User: The target is a bacterial Fe2OG dioxygenase domain-containing protein: MQTPAIYLKPDFLPASDELFKRLKKEVIWDERMRARKTASFGVAYDYSQISYAETEMPEFLQVICKDIENELGFLPNNCLLNFYLDGHSSMGFHSDSTDELAEGSGVAIVSLGSLRHIAYRSKEDKNQEYFYPLPAGGLLYMSASIQEEWLHAIPKEPGAGERISLTFRKIVKKA

The starting nanobody is: EVQLVESGGGVVQPGGSLRLSCVASRILSTDSFMAWYRQTPGNQRDWLATIVGDGHPNYADSVKGRFTVSRDNAKNTVYLQMNSLRPEDTALYYCRDILSDYWGQGTLVTVSS

Structure prediction before any mutation:
């Protein structure tokens, strides 16, 4: 029985609370999605039928990109932020497109704020579900191949507080 | 769990070449995410190269063009071919299975005349 091909490092980013407070205060959040607020930095990227124009990556995110490169072997050039206001805020089961991902890379997620869980559900066997914690300062990596076999979600979690996810990708535009 | 054993380290003159091997104790999956790192005393381990299950490699800028990572799935082995070696390449070299976060014991490479 196969489990999702992920890597978890719960103590990846020290001083994550300071970064959380800074981002909550300073980011100009996009509110076009109902379930959560978003922002994007770095090269242009389309997600959930929303286009995010190229934006300069702030130095503090560039430092994290370098830490991710040292940990995982690819240098991200895009960061999509998701702001979950409370435990009702969620992300439903889906798979990410890999069309724009650089070969040899995947999706790296750094979590800030309240603890939440990521759920994986097998596309082949809907009874196979796995849950993993996403603590503040933690890193989760999922490989590009996982998107073919698994759906993933951030389920509603009553009682949860505010969370910001930093989703890092290395984007390669075709042509 | 997986055990990783590096070999092939040694002493070589500047401009020389070495080939490192990393043998895994179990069959590496198509999702495997194998990497080479090196470490000098007093510093953290530096990422050098990564190869995924389908054979796609990535390289750190410091070694791009001089180092080549490859794998032989039939032998459960990952290789690091190091060419045009320089004294600053002197380090303890580690193999890592990224997804499991298992590391080998390291193999020492010394580049000196």
């Amino acid at each position: 029985m196969q489990t999702p091909a992920i890597y978890l490092k719960p103590d990846f980013l020290p001083a994550s609370d300071e970064l959380f407070k800074r981002l909550k205060k300073e980011v100009i959040w996009d509110e076009r999605m109902r379930a959560r607020k978003t922002a994007s930095f770095g090269v242009a990227y389309d997600y959930s039928q929303i286009s995010y124009a190229e934006t300069e990556m702030p130095e503090f995110l560039q430092v994290i990109c370098k830490d991710i490169e040292n940990e995982l072997g690819f240098l991200p050039n895009n960061c999509l932020l998701n702001f979950y206001l409370d435990g009702h805020s969620s992300m439903g089961f889906h798979s990410d497109s890999t069309d724009e991902l650089a070969e040899g890379s995947g999706v790296a997620i750094v979590s800030l704020g309240s603890l939440r869980h990521i759920a994986y559900r097998s596309k082949e066997d809907k009874n196979q579900e796995y849950f993993y914690p996403l603590p503040a300062g933690g890193l989760l990596y999922m490989s590009a191949s996982i998107q073919e076999e698994w759906l993933h979600a951030i389920p509603k979690e009553p009682g949860a507080g505010e969370r910001i996810s930093l989703t890092f990708r290395k984007i390669v535009k075709k042509a | 769990e997986v055990q990783l054993v590096e070999s092939g380290g040694g002493v070589v003159q500047p401009g020389g070449s070495l080939r490192l091997s990393c043998v895994a104790s179990r069959i590496l999956s198509t999702d495997s995410f194998m990497a080479w790192y090196r470490q000098t005393p007093g510093n953290q381990r530096d990422w050098l190269a990564t190869i995924v299950g389908d054979g796609h490699p990535n390289y750190a800028d410091s070694v791009k063009g001089r180092f080549t990572v490859s794998r032989d799935n039939a032998k459960n082995t990952v290789y690091l071919q190091m060419n045009s070696l320089r004294p600053e390449d002197t380090a303890l070299y580690y193999c890592r299975d990224i997804l499991s976060d298992y590391w080998g014991q390291g193999t020492l490479v010394t580049v000196s005349s």

Where do they meet?

Reply: Numbering each chain sequentially, the binder's framework residues Tyr37, Arg45 and Trp47 hydrogen-bond to a target helix around Asn70 and Glu71. CDR3 covers the target's Ala5, Tyr7, Leu72 and Tyr141, CDR1 reaches Tyr141 and Ser145, and CDR2 meets the Glu103–Gly104 loop. All structures and effects here are computed, not measured. Each mutant is compared with the template, the best design so far.

User: Would the binder's Leu99→Ile with Asp101→Asn bind weaker or stronger than the start?

Reply: Stronger, by prediction, so this becomes the template. In CDR3, Ile99 keeps leucine's contacts with the target's Ala5 and Tyr141 and adds Ile6. Asn101 lies against Tyr7 as aspartate does, without the charge. Either swap could be responsible.

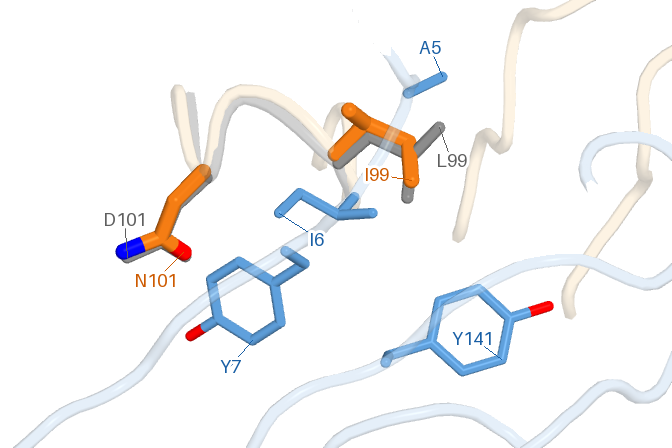
Leu99→Ile and Asp101→Asn by target Ala5, Ile6, Tyr7 and Tyr141, with old side chains gray, new ones orange and target residues blue. These views use one predicted model apiece and draw its polar contacts as dashes; the text counts only contacts that most of the models share.

User: Characterise the outcome of Ile98→Tyr with Ile99→Phe.

Reply: Severely impaired predicted binding. The template's Ile98 rests on the target's Leu72, beside Ile99's hydrophobic patch. The mutant has no reliable pose, perhaps because two aromatic rings are too bulky here.

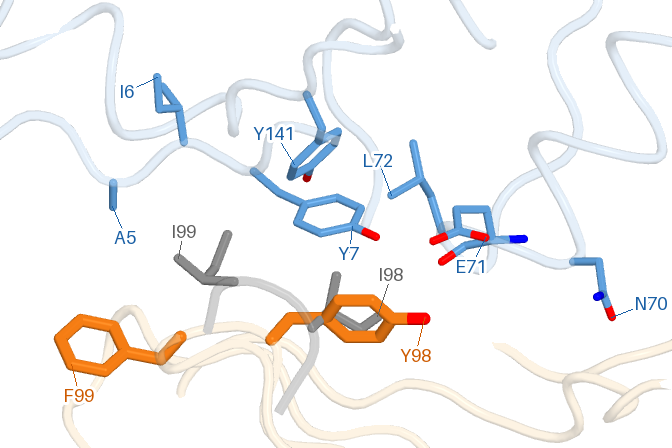
Ile98→Tyr and Ile99→Phe overlaid on the template's pose, near target Ala5, Leu72 and Tyr141.

User: Could Thr50→Asp with Ile99→Ser give a tighter hold?

Reply: No, a far looser hold is predicted, with no dependable placement. Thr50 in CDR2 only grazes the target's Leu72 and Gly73. A charge there may be costly, as may a small polar serine replacing Ile99's packing.

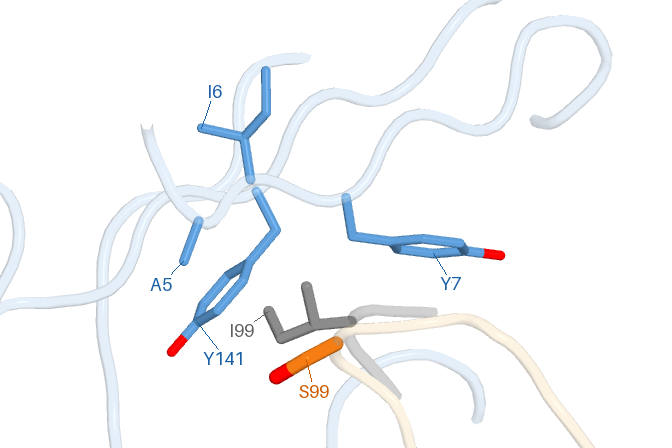
Ile99→Ser overlaid on the template's pose, near target Ala5, Ile6 and Tyr141.

User: Arg96→Ser with Ile98→Pro would impair recognition. True?

Reply: True, modelled recognition is badly impaired, and the pose becomes uncertain. Arg96 in CDR3 forms a salt bridge with the target's Glu71 and hydrogen-bonds to its backbone and to Tyr7. Serine lacks that reach and charge, while proline might distort the loop over Leu72.

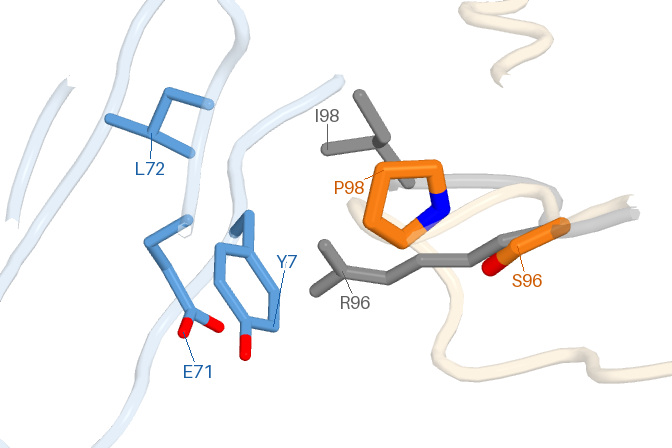
Arg96→Ser and Ile98→Pro overlaid on the template's pose, near target Tyr7, Glu71 and Leu72.

User: Pick a word for Phe33→Leu with Ile99→Arg: stronger or weaker?

Reply: Weaker, and by a wide predicted margin. Leu33 in CDR1 keeps phenylalanine's contact with the target's Tyr141. Arg99 retains Ala5 but loses Ile6 and Tyr141, and the binder's Asn101 leaves Tyr7. A long, charged side chain probably suits this patch poorly.

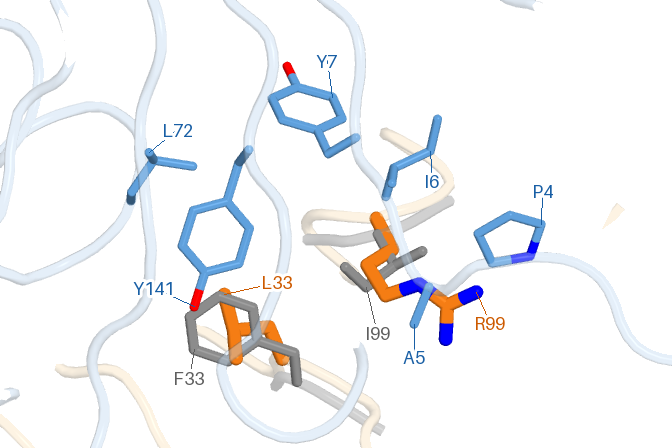
Phe33→Leu and Ile99→Arg near target Ala5, Ile6, Tyr7 and Tyr141.

User: Where does Asn101→Ser stand relative to the template?

Reply: Behind it in predicted binding. Both residues touch the target's Tyr7, so the contacts offer no clear explanation, though serine may cover the ring less well.

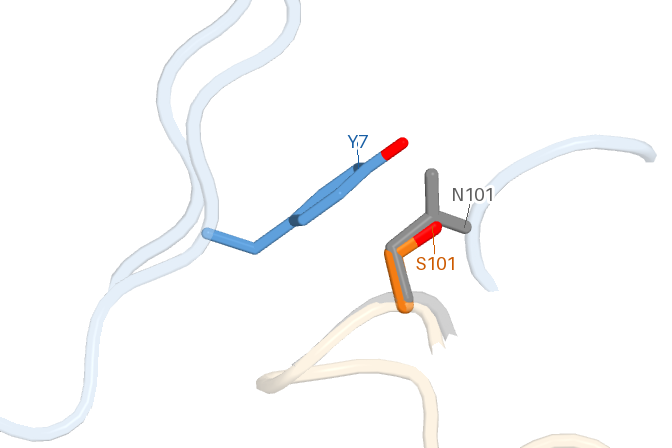
Asn101→Ser beside target Tyr7.

User: Would Val52→Asp with His56→Gly bind weaker or stronger?

Reply: Weaker, the models suggest. Asp52 keeps valine's contact with the target's Gly104 and adds a hydrogen bond to its backbone, but Gly56 gives up histidine's packing and hydrogen bonds to Glu103. The binder's Asn58 shifts its backbone partner from Gly104 to Gly73, while Phe33 gains Gly104 and Asp31 gains Ala5. Glycine may leave CDR2 too flexible.

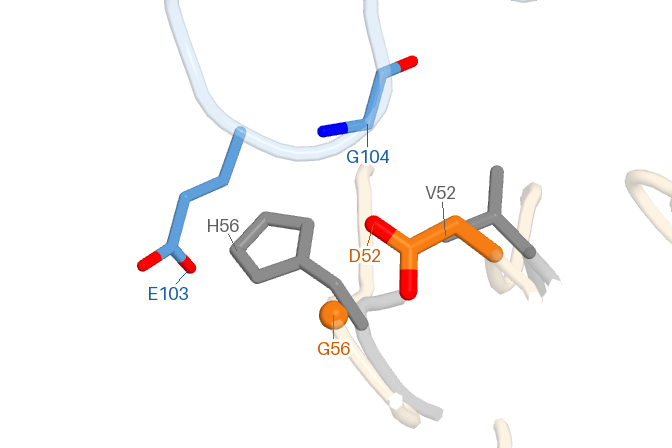
Val52→Asp and His56→Gly beside target Glu103 and Gly104.

User: Characterise the outcome of Asn101→Gly.

Reply: Greatly impaired binding is predicted, with no trustworthy pose. Glycine has no side chain to lay against the target's Tyr7 and may loosen CDR3. Asparagine, serine and glycine fare successively worse, suggesting that size matters here.

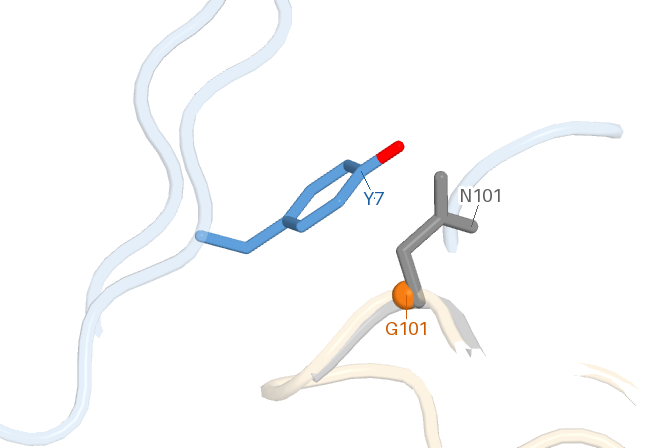
Asn101→Gly beside target Tyr7.

User: Could Thr30→Arg tighten the hold?

Reply: Yes, the predicted hold is tighter, and Arg30 joins the template. Neither residue at this CDR1 position touches the target consistently, so contacts don't explain the gain. Longer-range attraction to acidic target residues is one possibility.

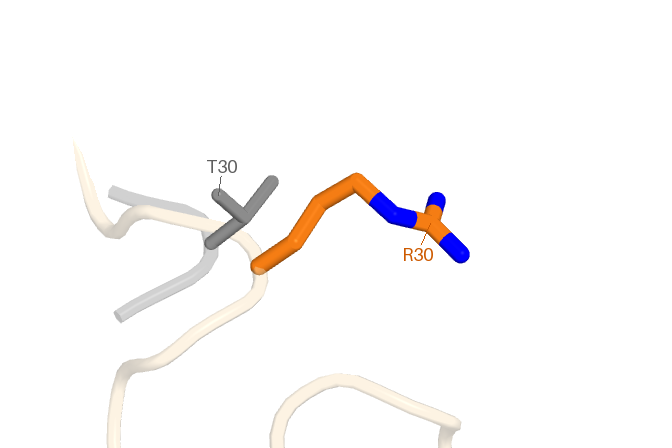
Thr30→Arg, with no target residue close enough to draw.

User: Asp31→Ser with Asn101→Asp would impair recognition. True?

Reply: True, predicted recognition falls sharply, leaving no credible pose. Asp31 in CDR1 hydrogen-bonds to the target's Ser145, though it sits near the like-charged Glu149. Serine removes that repulsion but may lose the bond, while Asp101 restores a charge beside Tyr7. The blame can't be divided.

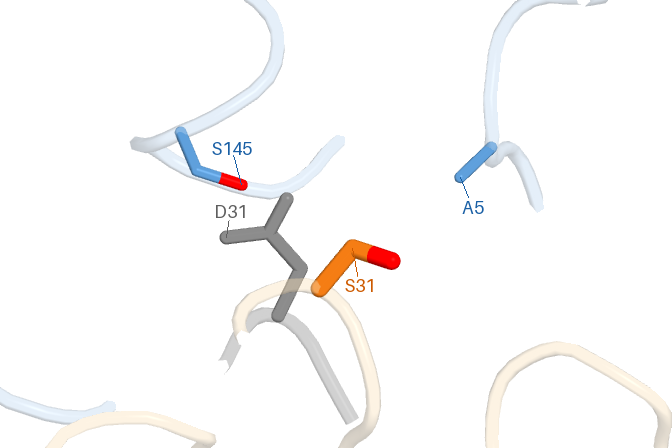
Asp31→Ser near target Ala5 and Ser145.

User: Stronger or weaker for Phe33→Leu alone?

Reply: Stronger in the predictions, so Leu33 is carried forward. It packs against the target's Tyr141 as phenylalanine does, and perhaps fits more easily. This points to Arg99 as the likely problem in the earlier pairing.

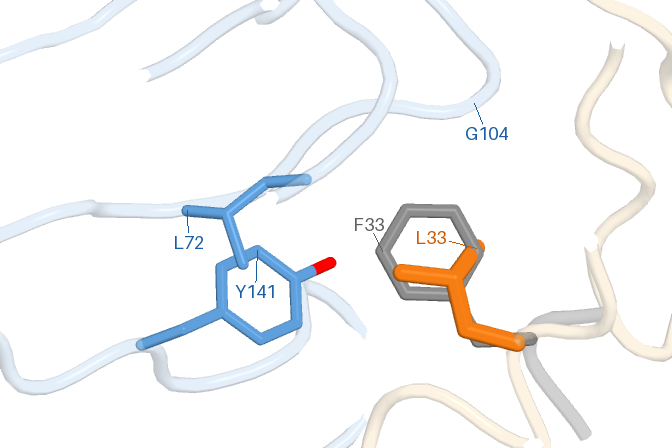
Phe33→Leu near target Leu72, Gly104 and Tyr141.

User: Where does Val52→Asp with His56→Ser stand?

Reply: About level in predicted binding, so the template stays. Asp52 only brushes the target's Gly104, where valine packs. Ser56 still touches Glu103 but loses histidine's hydrogen bond to it and the Gly104 contact.

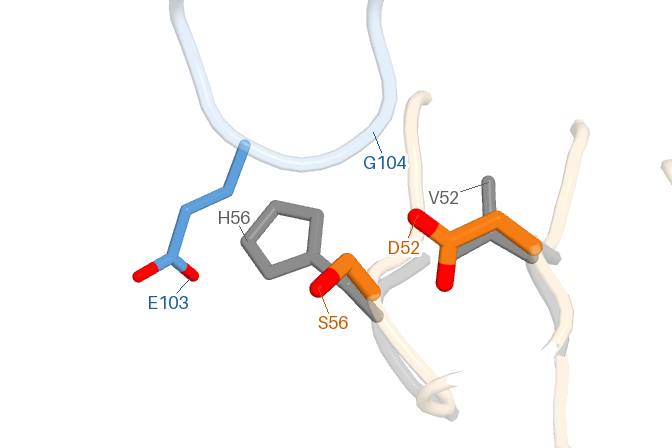
Val52→Asp and His56→Ser beside target Glu103 and Gly104.

User: Would His56→Ser alone bind weaker or stronger?

Reply: Probably neither; the predictions are roughly equal, and His56 stays. Serine scarcely reaches the target's Glu103 and Gly104, so histidine's contacts seem dispensable. The earlier glycine mutant's setback may therefore reflect loop flexibility.

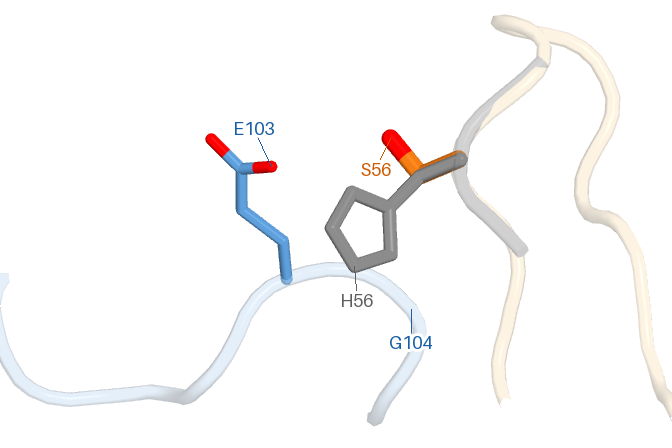
His56→Ser beside target Glu103 and Gly104.

User: Characterise the outcome of Val52→Asp with Pro57→Thr.

Reply: Improved predicted binding, and both swaps enter the template. Asp52 has less contact with the target's Gly104 than valine, and neither Pro57 nor Thr57 has a lasting target contact, so the gain is unexplained. Replacing proline might let CDR2 settle differently, but that swap is never tested alone.

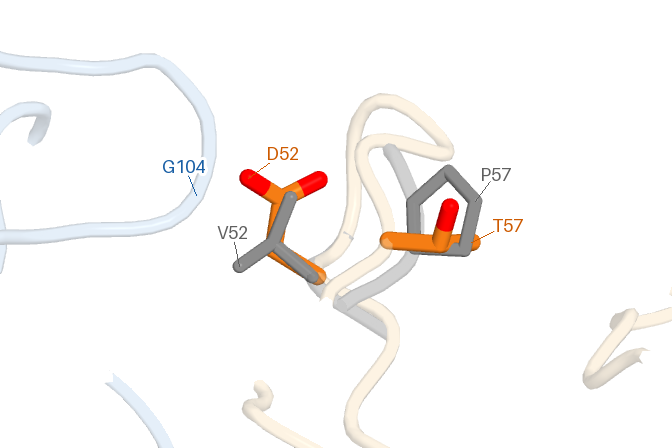
Val52→Asp and Pro57→Thr near target Gly104.

User: Could Asn58→Arg with Ile99→Arg give a tighter hold?

Reply: No, the computed hold is much looser, with no well-defined pose. Asn58 in CDR2 hydrogen-bonds to the backbones of the target's Gly73 and Gly104, a spacing arginine may be too long for. Arg99 again brings charge to the hydrophobic patch.

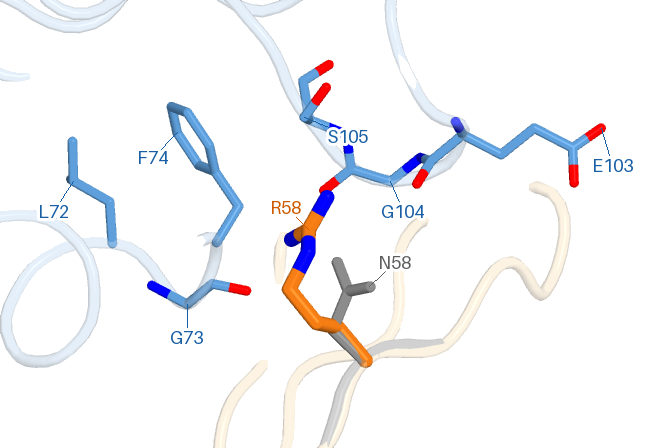
Asn58→Arg overlaid on the template's pose, near target Gly73, Glu103 and Gly104.

User: Which design is best overall?

Reply: The one carrying Thr30→Arg, Phe33→Leu, Val52→Asp, Pro57→Thr, Leu99→Ile and Asp101→Asn. It has a confidently modelled interface and is predicted to bind far better than the start: EVQLVESGGGVVQPGGSLRLSCVASRILSRDSLMAWYRQTPGNQRDWLATIDGDGHTNYADSVKGRFTVSRDNAKNTVYLQMNSLRPEDTALYYCRDIISNYWGQGTLVTVSS

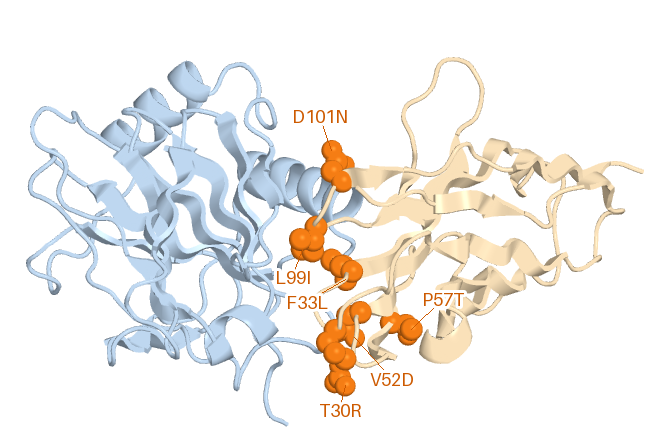
The final complex, with the target pale blue, the binder pale orange and side chains differing from the start as orange spheres.

User: What does this target want from a binder?

Reply: The predictions favor medium-sized aliphatic side chains at the core: Leu33 on the target's Tyr141, Ile98 on Leu72, and Ile99 on Ala5, Ile6 and Tyr141. Around these, they favor Arg96 pairing with the target's Glu71, Asn101 against Tyr7, Asp31 bonding to Ser145, and Asn58 bridging two glycine backbones. The framework's Tyr37, Arg45 and Trp47 hold the helix in both the starting and final models but are never varied. Position 56 accepts histidine or serine, and Arg30 and the Asp52–Thr57 pair help for unclear reasons.

The predictions argue against shrinking residue 101. They also disfavor aromatic, charged or small polar residues at 99, tyrosine or proline at 98, glycine at 56, and replacing Asp31, Asn58 or Arg96, although those warnings all rest on paired swaps.